# A nanobody against a LAGLIDADG homing endonuclease domain

The target is a homing endonuclease LAGLIDADG domain-containing protein from Thermoplasmata.

Target sequence: MIDTNTAPVIATFIDKRGCFYYRTNERGHHFHTFKISTVDASIIRLLYRLTNMGHVKENTNSNGKITYTWLVHSRSELYHLLTNVIPYLKNRRKEAEEMLEFLKYKRRQHRFTPETARAAVSRRYQPSAK

Starting nanobody, numbered sequentially along the chain: QVQLQESGGGLVQAGGSLRLSCAASGRTSSTSFMAWFRQTPGKEREFVAAIFRYLGIALYADSVKGRLTISRGNAKNTVSLQMNVLKPDDTAVYYCAAGEGTRDKNYAYWGQGTQVTVSS

This is the structural model for those sequences.
Amino acid sequence: MIDTNTAPVIATFIDKRGCFYYRTNERGHHFHTFKISTVDASIIRLLYRLTNMGHVKENTNSNGKITYTWLVHSRSELYHLLTNVIPYLKNRRKEAEEMLEFLKYKRRQHRFTPETARAAVSRRYQPSAK
Amino acid sequence: QVQLQESGGGLVQAGGSLRLSCAASGRTSSTSFMAWFRQTPGKEREFVAAIFRYLGIALYADSVKGRLTISRGNAKNTVSLQMNVLKPDDTAVYYCAAGEGTRDKNYAYWGQGTQVTVSS
């Protein structure tokens, strides 16, 4: 469970070790994920315990070292994670904000369109007027 | 605060290709995405494609999917639009636009436009 006590801790790990992944396949399907990898299994177990999200996997590199990865692949889980941690992010905030905007798009299965962009400018801020 | 300059427009025969470029200057750190729009006389500007600055996520209008490709240029402050298999319906003034990194996708900055003319 992410709350005001745990969100800053999670954000610190994301700033240091977070990886935002995005690709599109030949059919135009969009793929996204978020992960943290480290040799310290206790950090990965803590992240999984604090969030109750995603899953954990192990990989052995070419040197025989084991790395542990916390993966958050689900749109709904990643949306919830980022919504709660973005206020506390520093280095990775911009990347997280972009991923969050993309996840909103995927959730609604809408395209980013001129009507949506124009309406947002017209109704909310009109910052270009300045 | 942000100034946008398009280039690469011109006249091309149907089936041909063009590559548009847009360079941003000024306070470019305040923008999170850049986009291309196009406009024919008497119609509203039409969204073509957008690309996010930090993750490189590209989005396209259905009418151009598969034919046009938006990409970041040599520097992070430049985007380009590769236009392939051009049709007369692609004739328009193409505008570069930039927005801030908020959930609202506001397009606060616009270039002057570059003309693309596709002859049959």

Every structure and binding outcome here is a computer prediction, not a measurement.

## The CDR2 and CDR3 loops

Q: The first mutant has histidine in place of Phe52 and isoleucine in place of Tyr54 in CDR2, plus glutamate in place of Lys105 and valine in place of Tyr107 in CDR3. The original CDR2 pair touches target Glu98, and the CDR3 pair target Phe112. Should it bind worse than the starting design, our incumbent?

A: Yes, it is predicted to bind worse. No reliable pose emerges, and the four edits cannot be judged separately.

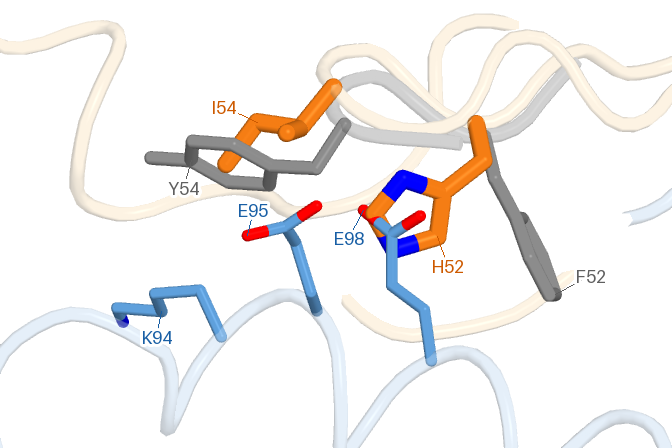
Isoleucine in place of Tyr54 and histidine in place of Phe52, overlaid on the earlier pose near target Lys94, Glu95 and Glu98, with old side chains gray, new ones orange and target residues blue. Dashes in these pictures mark polar contacts in a single prediction; the text counts only contacts that most of the models share.

Q: Binder Asp104, in CDR3, has no lasting contact with the target. Does proline in its place affect binding?

A: It seems to: predicted binding weakens, and the binder's placement becomes uncertain. Proline restricts the backbone, so it may distort the loop.

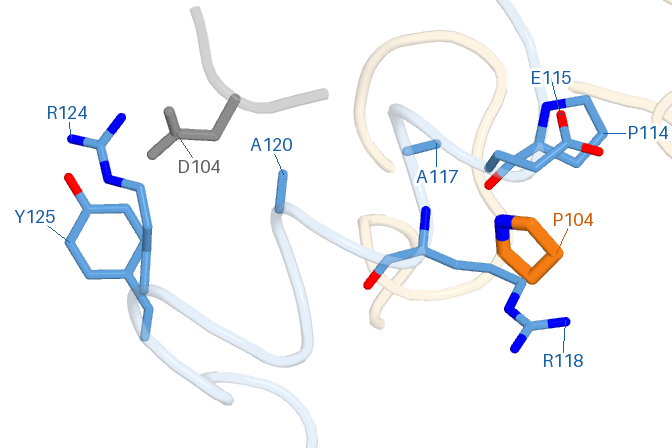
Proline in place of Asp104, overlaid on the earlier pose near target Arg118, Arg124 and Tyr125.

Q: Binder Phe52 rests against target Glu98. With asparagine in its place, is binding tightened or loosened?

A: Loosened, by the look of the prediction, with no dependable pose to inspect. In this design, the ring may give support that a small polar amide cannot.

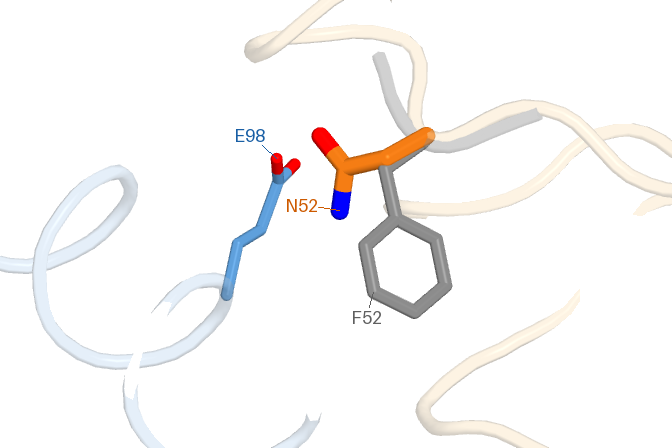
Asparagine in place of Phe52, overlaid on the earlier pose beside target Glu98.

Q: If we put aspartate in place of Asn106, a CDR3 residue with no consistent target partner, do we lose affinity?

A: No, predicted affinity is about the same, and the incumbent stays. The aspartate finds no partner either. The pose shifts, so that binder Leu59 meets target Phe102 while binder Phe33 and Phe47 leave target Phe112, changes that may offset each other.

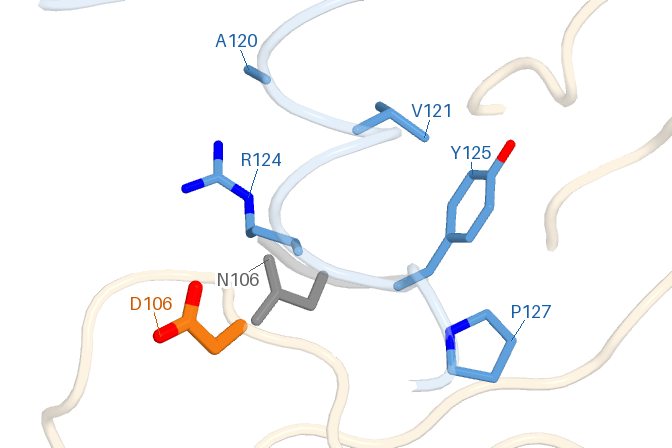
Aspartate in place of Asn106, with target Val121, Arg124 and Tyr125.

Q: Binder Tyr107 lies against target Phe112 and Ala117. Does phenylalanine in its place compromise binding?

A: It doesn't; it strengthens predicted binding, and this mutant becomes the incumbent. The ring keeps target Phe112 but leaves Ala117, while framework Phe37 and Arg45 reach target Thr113 and Pro114, respectively. Removing the hydroxyl may let the binder settle more favorably, although some other contacts lapse.

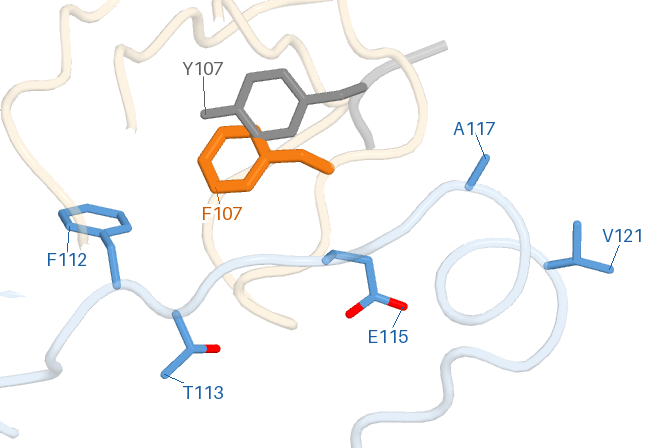
Phenylalanine in place of Tyr107, with target Phe112, Thr113 and Ala117.

## The end of CDR2 and the middle of CDR3

Q: Now take tyrosine in place of Phe52, threonine in place of Ile57, tyrosine in place of Thr102 and methionine in place of Phe107. In the incumbent, Phe52 touches target Glu98, Glu101 and Phe102; Ile57 touches target Tyr22 and Phe102; Thr102 grazes target Glu101; and Phe107 meets target Phe112. Should this mutant bind worse?

A: Yes, it is expected to bind worse than the incumbent. Binder Thr57 hydrogen-bonds to target His32, and binder Tyr102 to the backbone of target Phe112. However, the methionine holds no stable contact, and the framework leaves target Thr113 and Pro114. Lost packing may outweigh the new bonds, but no edit is isolated.

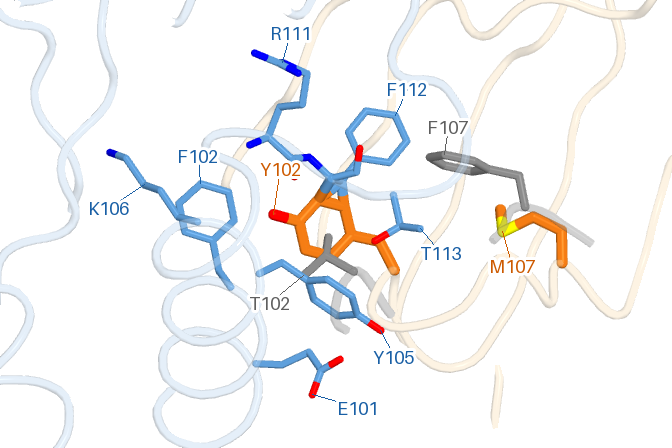
Tyrosine in place of Thr102 and methionine in place of Phe107, with target Tyr105, Arg111 and Phe112.

Q: The backbone of Ala58, in CDR2, hydrogen-bonds to target Tyr22. Does phenylalanine in place of Ala58 affect binding?

A: It seems to: predicted binding weakens sharply, leaving no credible pose. A bulky ring may disturb the stretch of backbone that makes this bond.

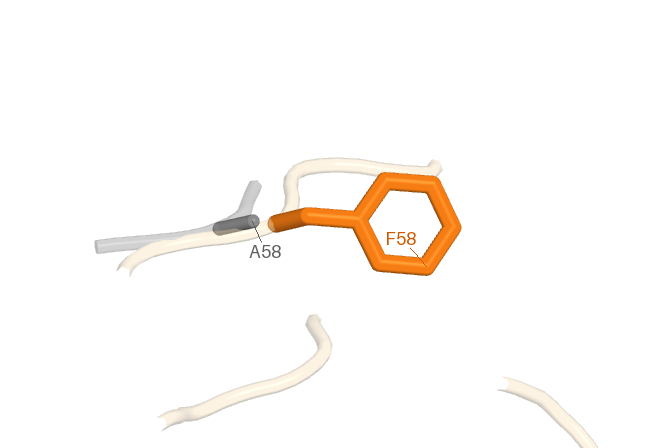
Phenylalanine in place of Ala58, with no target residue near enough to draw.

Q: Binder Asp104 now just brushes target Arg124 and Tyr125. With tyrosine in its place, is binding tightened or loosened?

A: Greatly tightened, according to the prediction, and Tyr104 joins Phe107 in the incumbent. In a shifted pose, the tyrosine nestles against target Glu101, Tyr105, His110 and Phe112. This largely aromatic patch probably suits a ring better than a carboxylate, which is costly to bury and would be repelled by the glutamate.

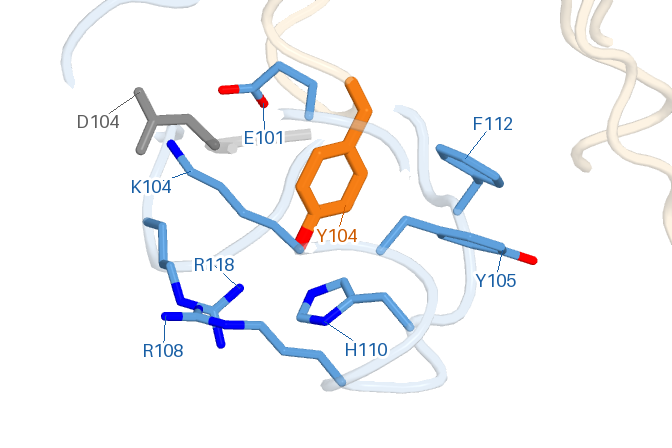
Tyrosine in place of Asp104 near target Glu101, Tyr105, His110 and Phe112, with the old binder overlaid on the new pose.

Q: Binder Ile57 sits against target Tyr22 and Phe102. If we put serine in its place, do we lose affinity?

A: Yes, predicted affinity falls. Serine hydrogen-bonds to target His32 and Glu98 but gives up target Phe102, and CDR1 loses its bonds to target Lys94 and Glu98. In this setting, the polar gains apparently fail to repay the losses.

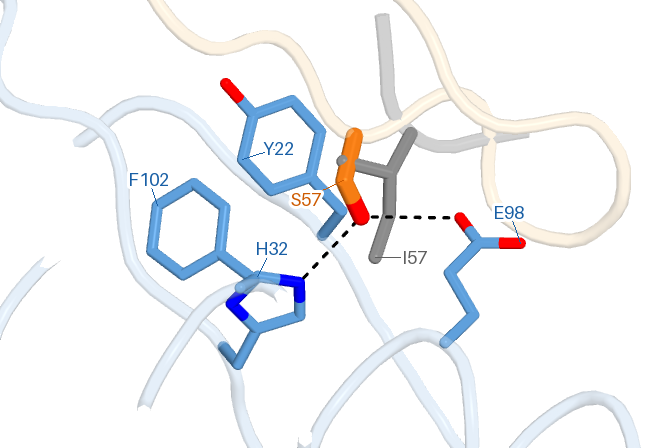
Serine in place of Ile57, with target Tyr22, His32, Glu98 and Phe102.

Q: Arg103, in CDR3, only skims target Glu101. Does leucine in its place compromise binding?

A: Yes, modelled binding is compromised. Leucine makes only glancing contact with target Glu101 and Tyr105, and CDR1 again loses its bonds. The edit may sacrifice a charge attraction without seating the leucine well enough to compensate.

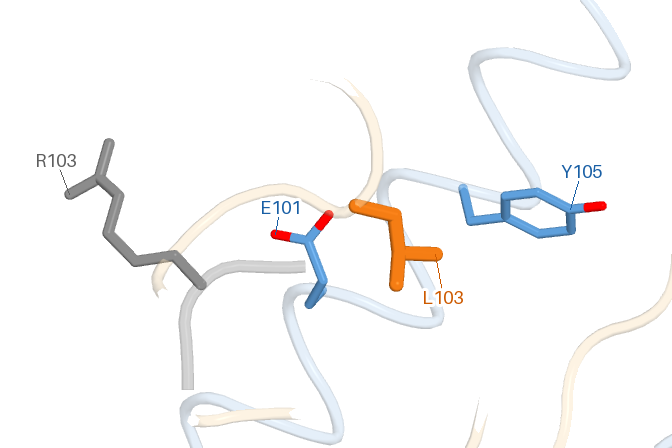
Leucine in place of Arg103 near target Glu101 and Tyr105, with the old binder overlaid on the new pose.

## CDR1 and the loops beside it

Q: Consider tyrosine in place of Ser32, lysine in place of Tyr54, phenylalanine in place of Ile57 and glutamine in place of Ala58. Binder Ser32, in CDR1, and the Tyr54 backbone hydrogen-bond to target Glu98, while binder Ile57 and Ala58 contact target Tyr22. Should this mutant bind worse than the incumbent?

A: Yes, far worse in the prediction, with no trustworthy pose. Three of the edits add bulk, so crowding around target Glu98 and Tyr22 is plausible, though no single edit can be blamed.

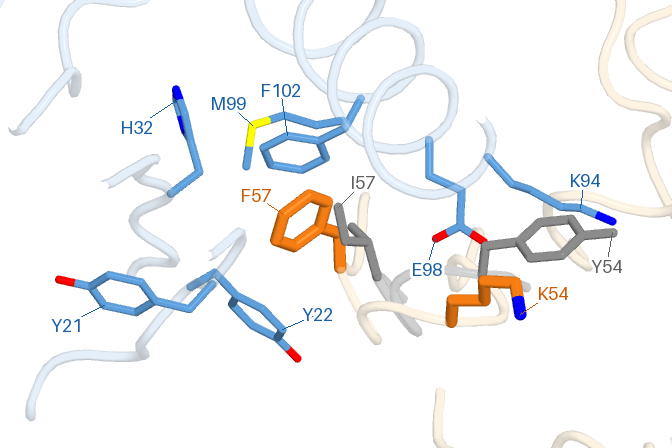
Lysine in place of Tyr54 and phenylalanine in place of Ile57, with target Tyr22, Lys94, Glu98 and Phe102.

Q: Next come leucine in place of Phe33, proline in place of Leu59, phenylalanine in place of Thr102 and tyrosine in place of Asn106. Binder Phe33 touches target Phe112; Leu59 touches target Phe102, Tyr105 and Phe112; Thr102 meets target Glu97; and Asn106 grazes target Arg123. Do these edits affect binding?

A: They seem to: computed binding weakens greatly. Binder Tyr106 reaches target Ala117 and Arg118, but the proline misses target Phe102, and binder Tyr104 leaves target His110. Poorer packing on these rings may contribute, although the contacts do not fully explain so large a drop.

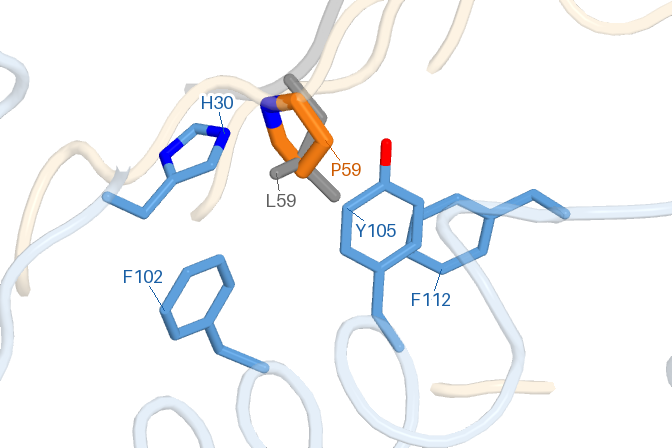
Proline in place of Leu59, with target Phe102, Tyr105 and Phe112.

Q: Suppose we combine glycine in place of Phe52, serine in place of Ile57, leucine in place of Arg103 and leucine in place of Tyr104. Binder Phe52 and Ile57 both touch target Phe102, Arg103 skims target Glu101, and Tyr104 occupies the patch around target Tyr105 and Phe112. Is binding tightened or loosened?

A: Tightened, by the look of the prediction, and all four edits enter the incumbent. The glycine scarcely meets the target. The serine hydrogen-bonds to target His32 and Glu98 while keeping Tyr22 and Phe102. Binder Leu103 fits against target Glu101, Phe102 and Tyr105, with backbone hydrogen bonds to Glu101 and Tyr105, and binder Leu104 covers target Tyr105 and Phe112.

Ser57 and Leu103 each fare worse alone, so context matters. Removing the Phe52 ring may let both loops sit closer, but no mutant isolates that effect.

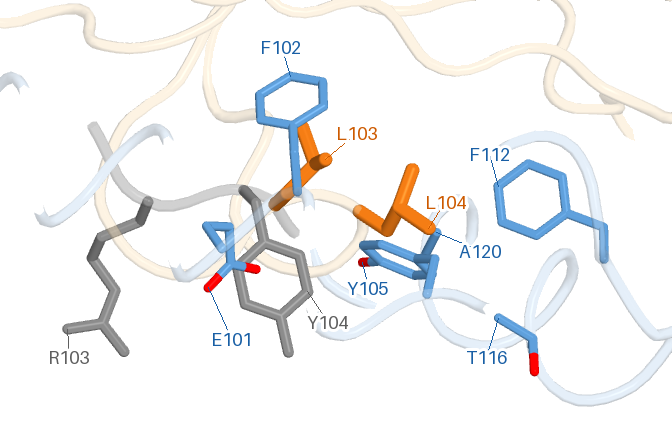
Leucine in place of both Tyr104 and Arg103 near target Glu101, Phe102, Tyr105 and Phe112, with the old binder overlaid on the new pose.

Q: Binder Phe33 now touches target Glu101 and Phe102, Tyr54 lies against target Lys94 and Glu95, Ser57 bonds to target His32 and Glu98, and Gly101 grazes target Glu101. With leucine in place of Phe33, phenylalanine in place of Tyr54, alanine in place of Ser57 and glutamate in place of Gly101, do we lose affinity?

A: Yes, predicted affinity falls steeply, and no convincing pose remains. Alanine lacks serine's hydroxyl, and the new glutamate could repel target Glu101. Either might matter, as might the other two edits.

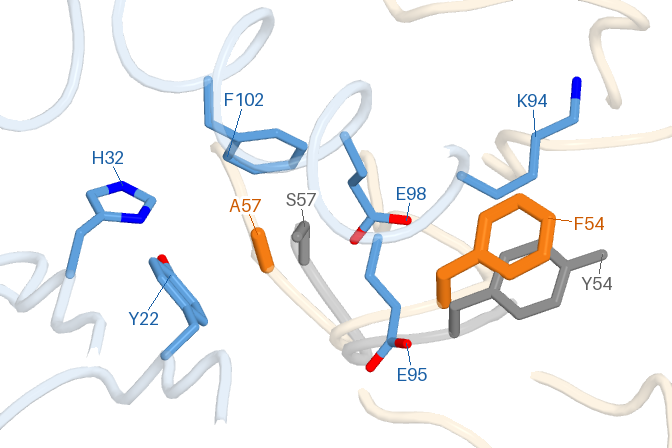
Alanine in place of Ser57 and phenylalanine in place of Tyr54, with target His32, Lys94, Glu95 and Glu98.

Q: Binder Phe107 no longer holds a stable target contact. Does tyrosine in its place compromise binding?

A: No, predicted binding is intact, at about the same level, and the incumbent stays. Tyrosine also remains unengaged, which suggests that the hydroxyl matters little once this position leaves the interface.

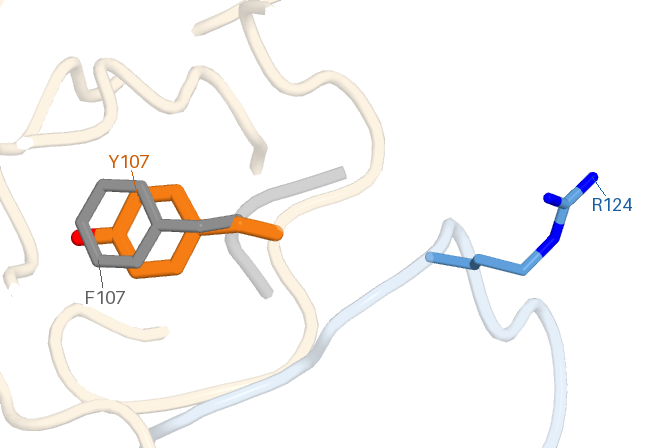
Tyrosine in place of Phe107, with target Arg124.

## The whole interface

The best design is the thirteenth mutant, which differs from the start by Gly52, Ser57, Leu103, Leu104 and Phe107. It is predicted to bind far better than the start, with a confidently modelled interface.

Final sequence: QVQLQESGGGLVQAGGSLRLSCAASGRTSSTSFMAWFRQTPGKEREFVAAIGRYLGSALYADSVKGRLTISRGNAKNTVSLQMNVLKPDDTAVYYCAAGEGTLLKNFAYWGQGTQVTVSS

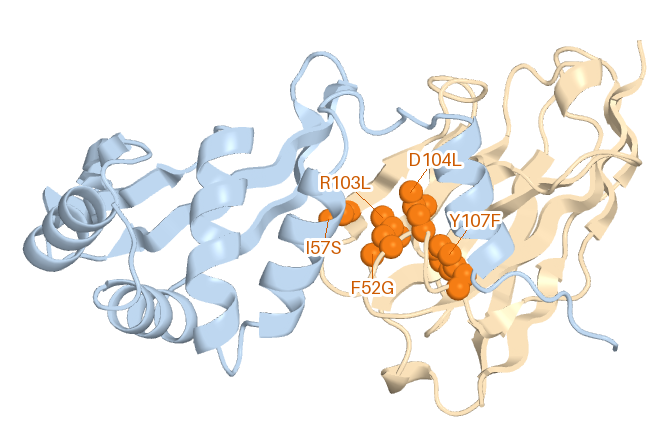
The final complex, with the target pale blue, the binder pale orange and side chains that differ from the start as orange spheres.

The predictions favor a CDR2 whose backbone, from Arg53 to Ser57, hydrogen-bonds to target Glu98. Around that anchor, binder Tyr54 lies against target Lys94 and Glu95, hydrophobic Leu55 reaches target Phe20 and Met99, and small Ala58 bonds through its backbone to target Tyr22.

They also favor nonpolar cover for target Phe102, Tyr105 and Phe112, supplied by binder Phe33, Phe47, Leu59, Leu103 and Leu104. Binder position 104 gives the clearest single gain with tyrosine, and leucine serves there in the final combination. Gly52, Ser57 and the two CDR3 leucines are best kept as a set.

The predictions disfavor proline at binder position 104, asparagine at 52, a bulky ring at 58, and Ser57 or Leu103 introduced alone.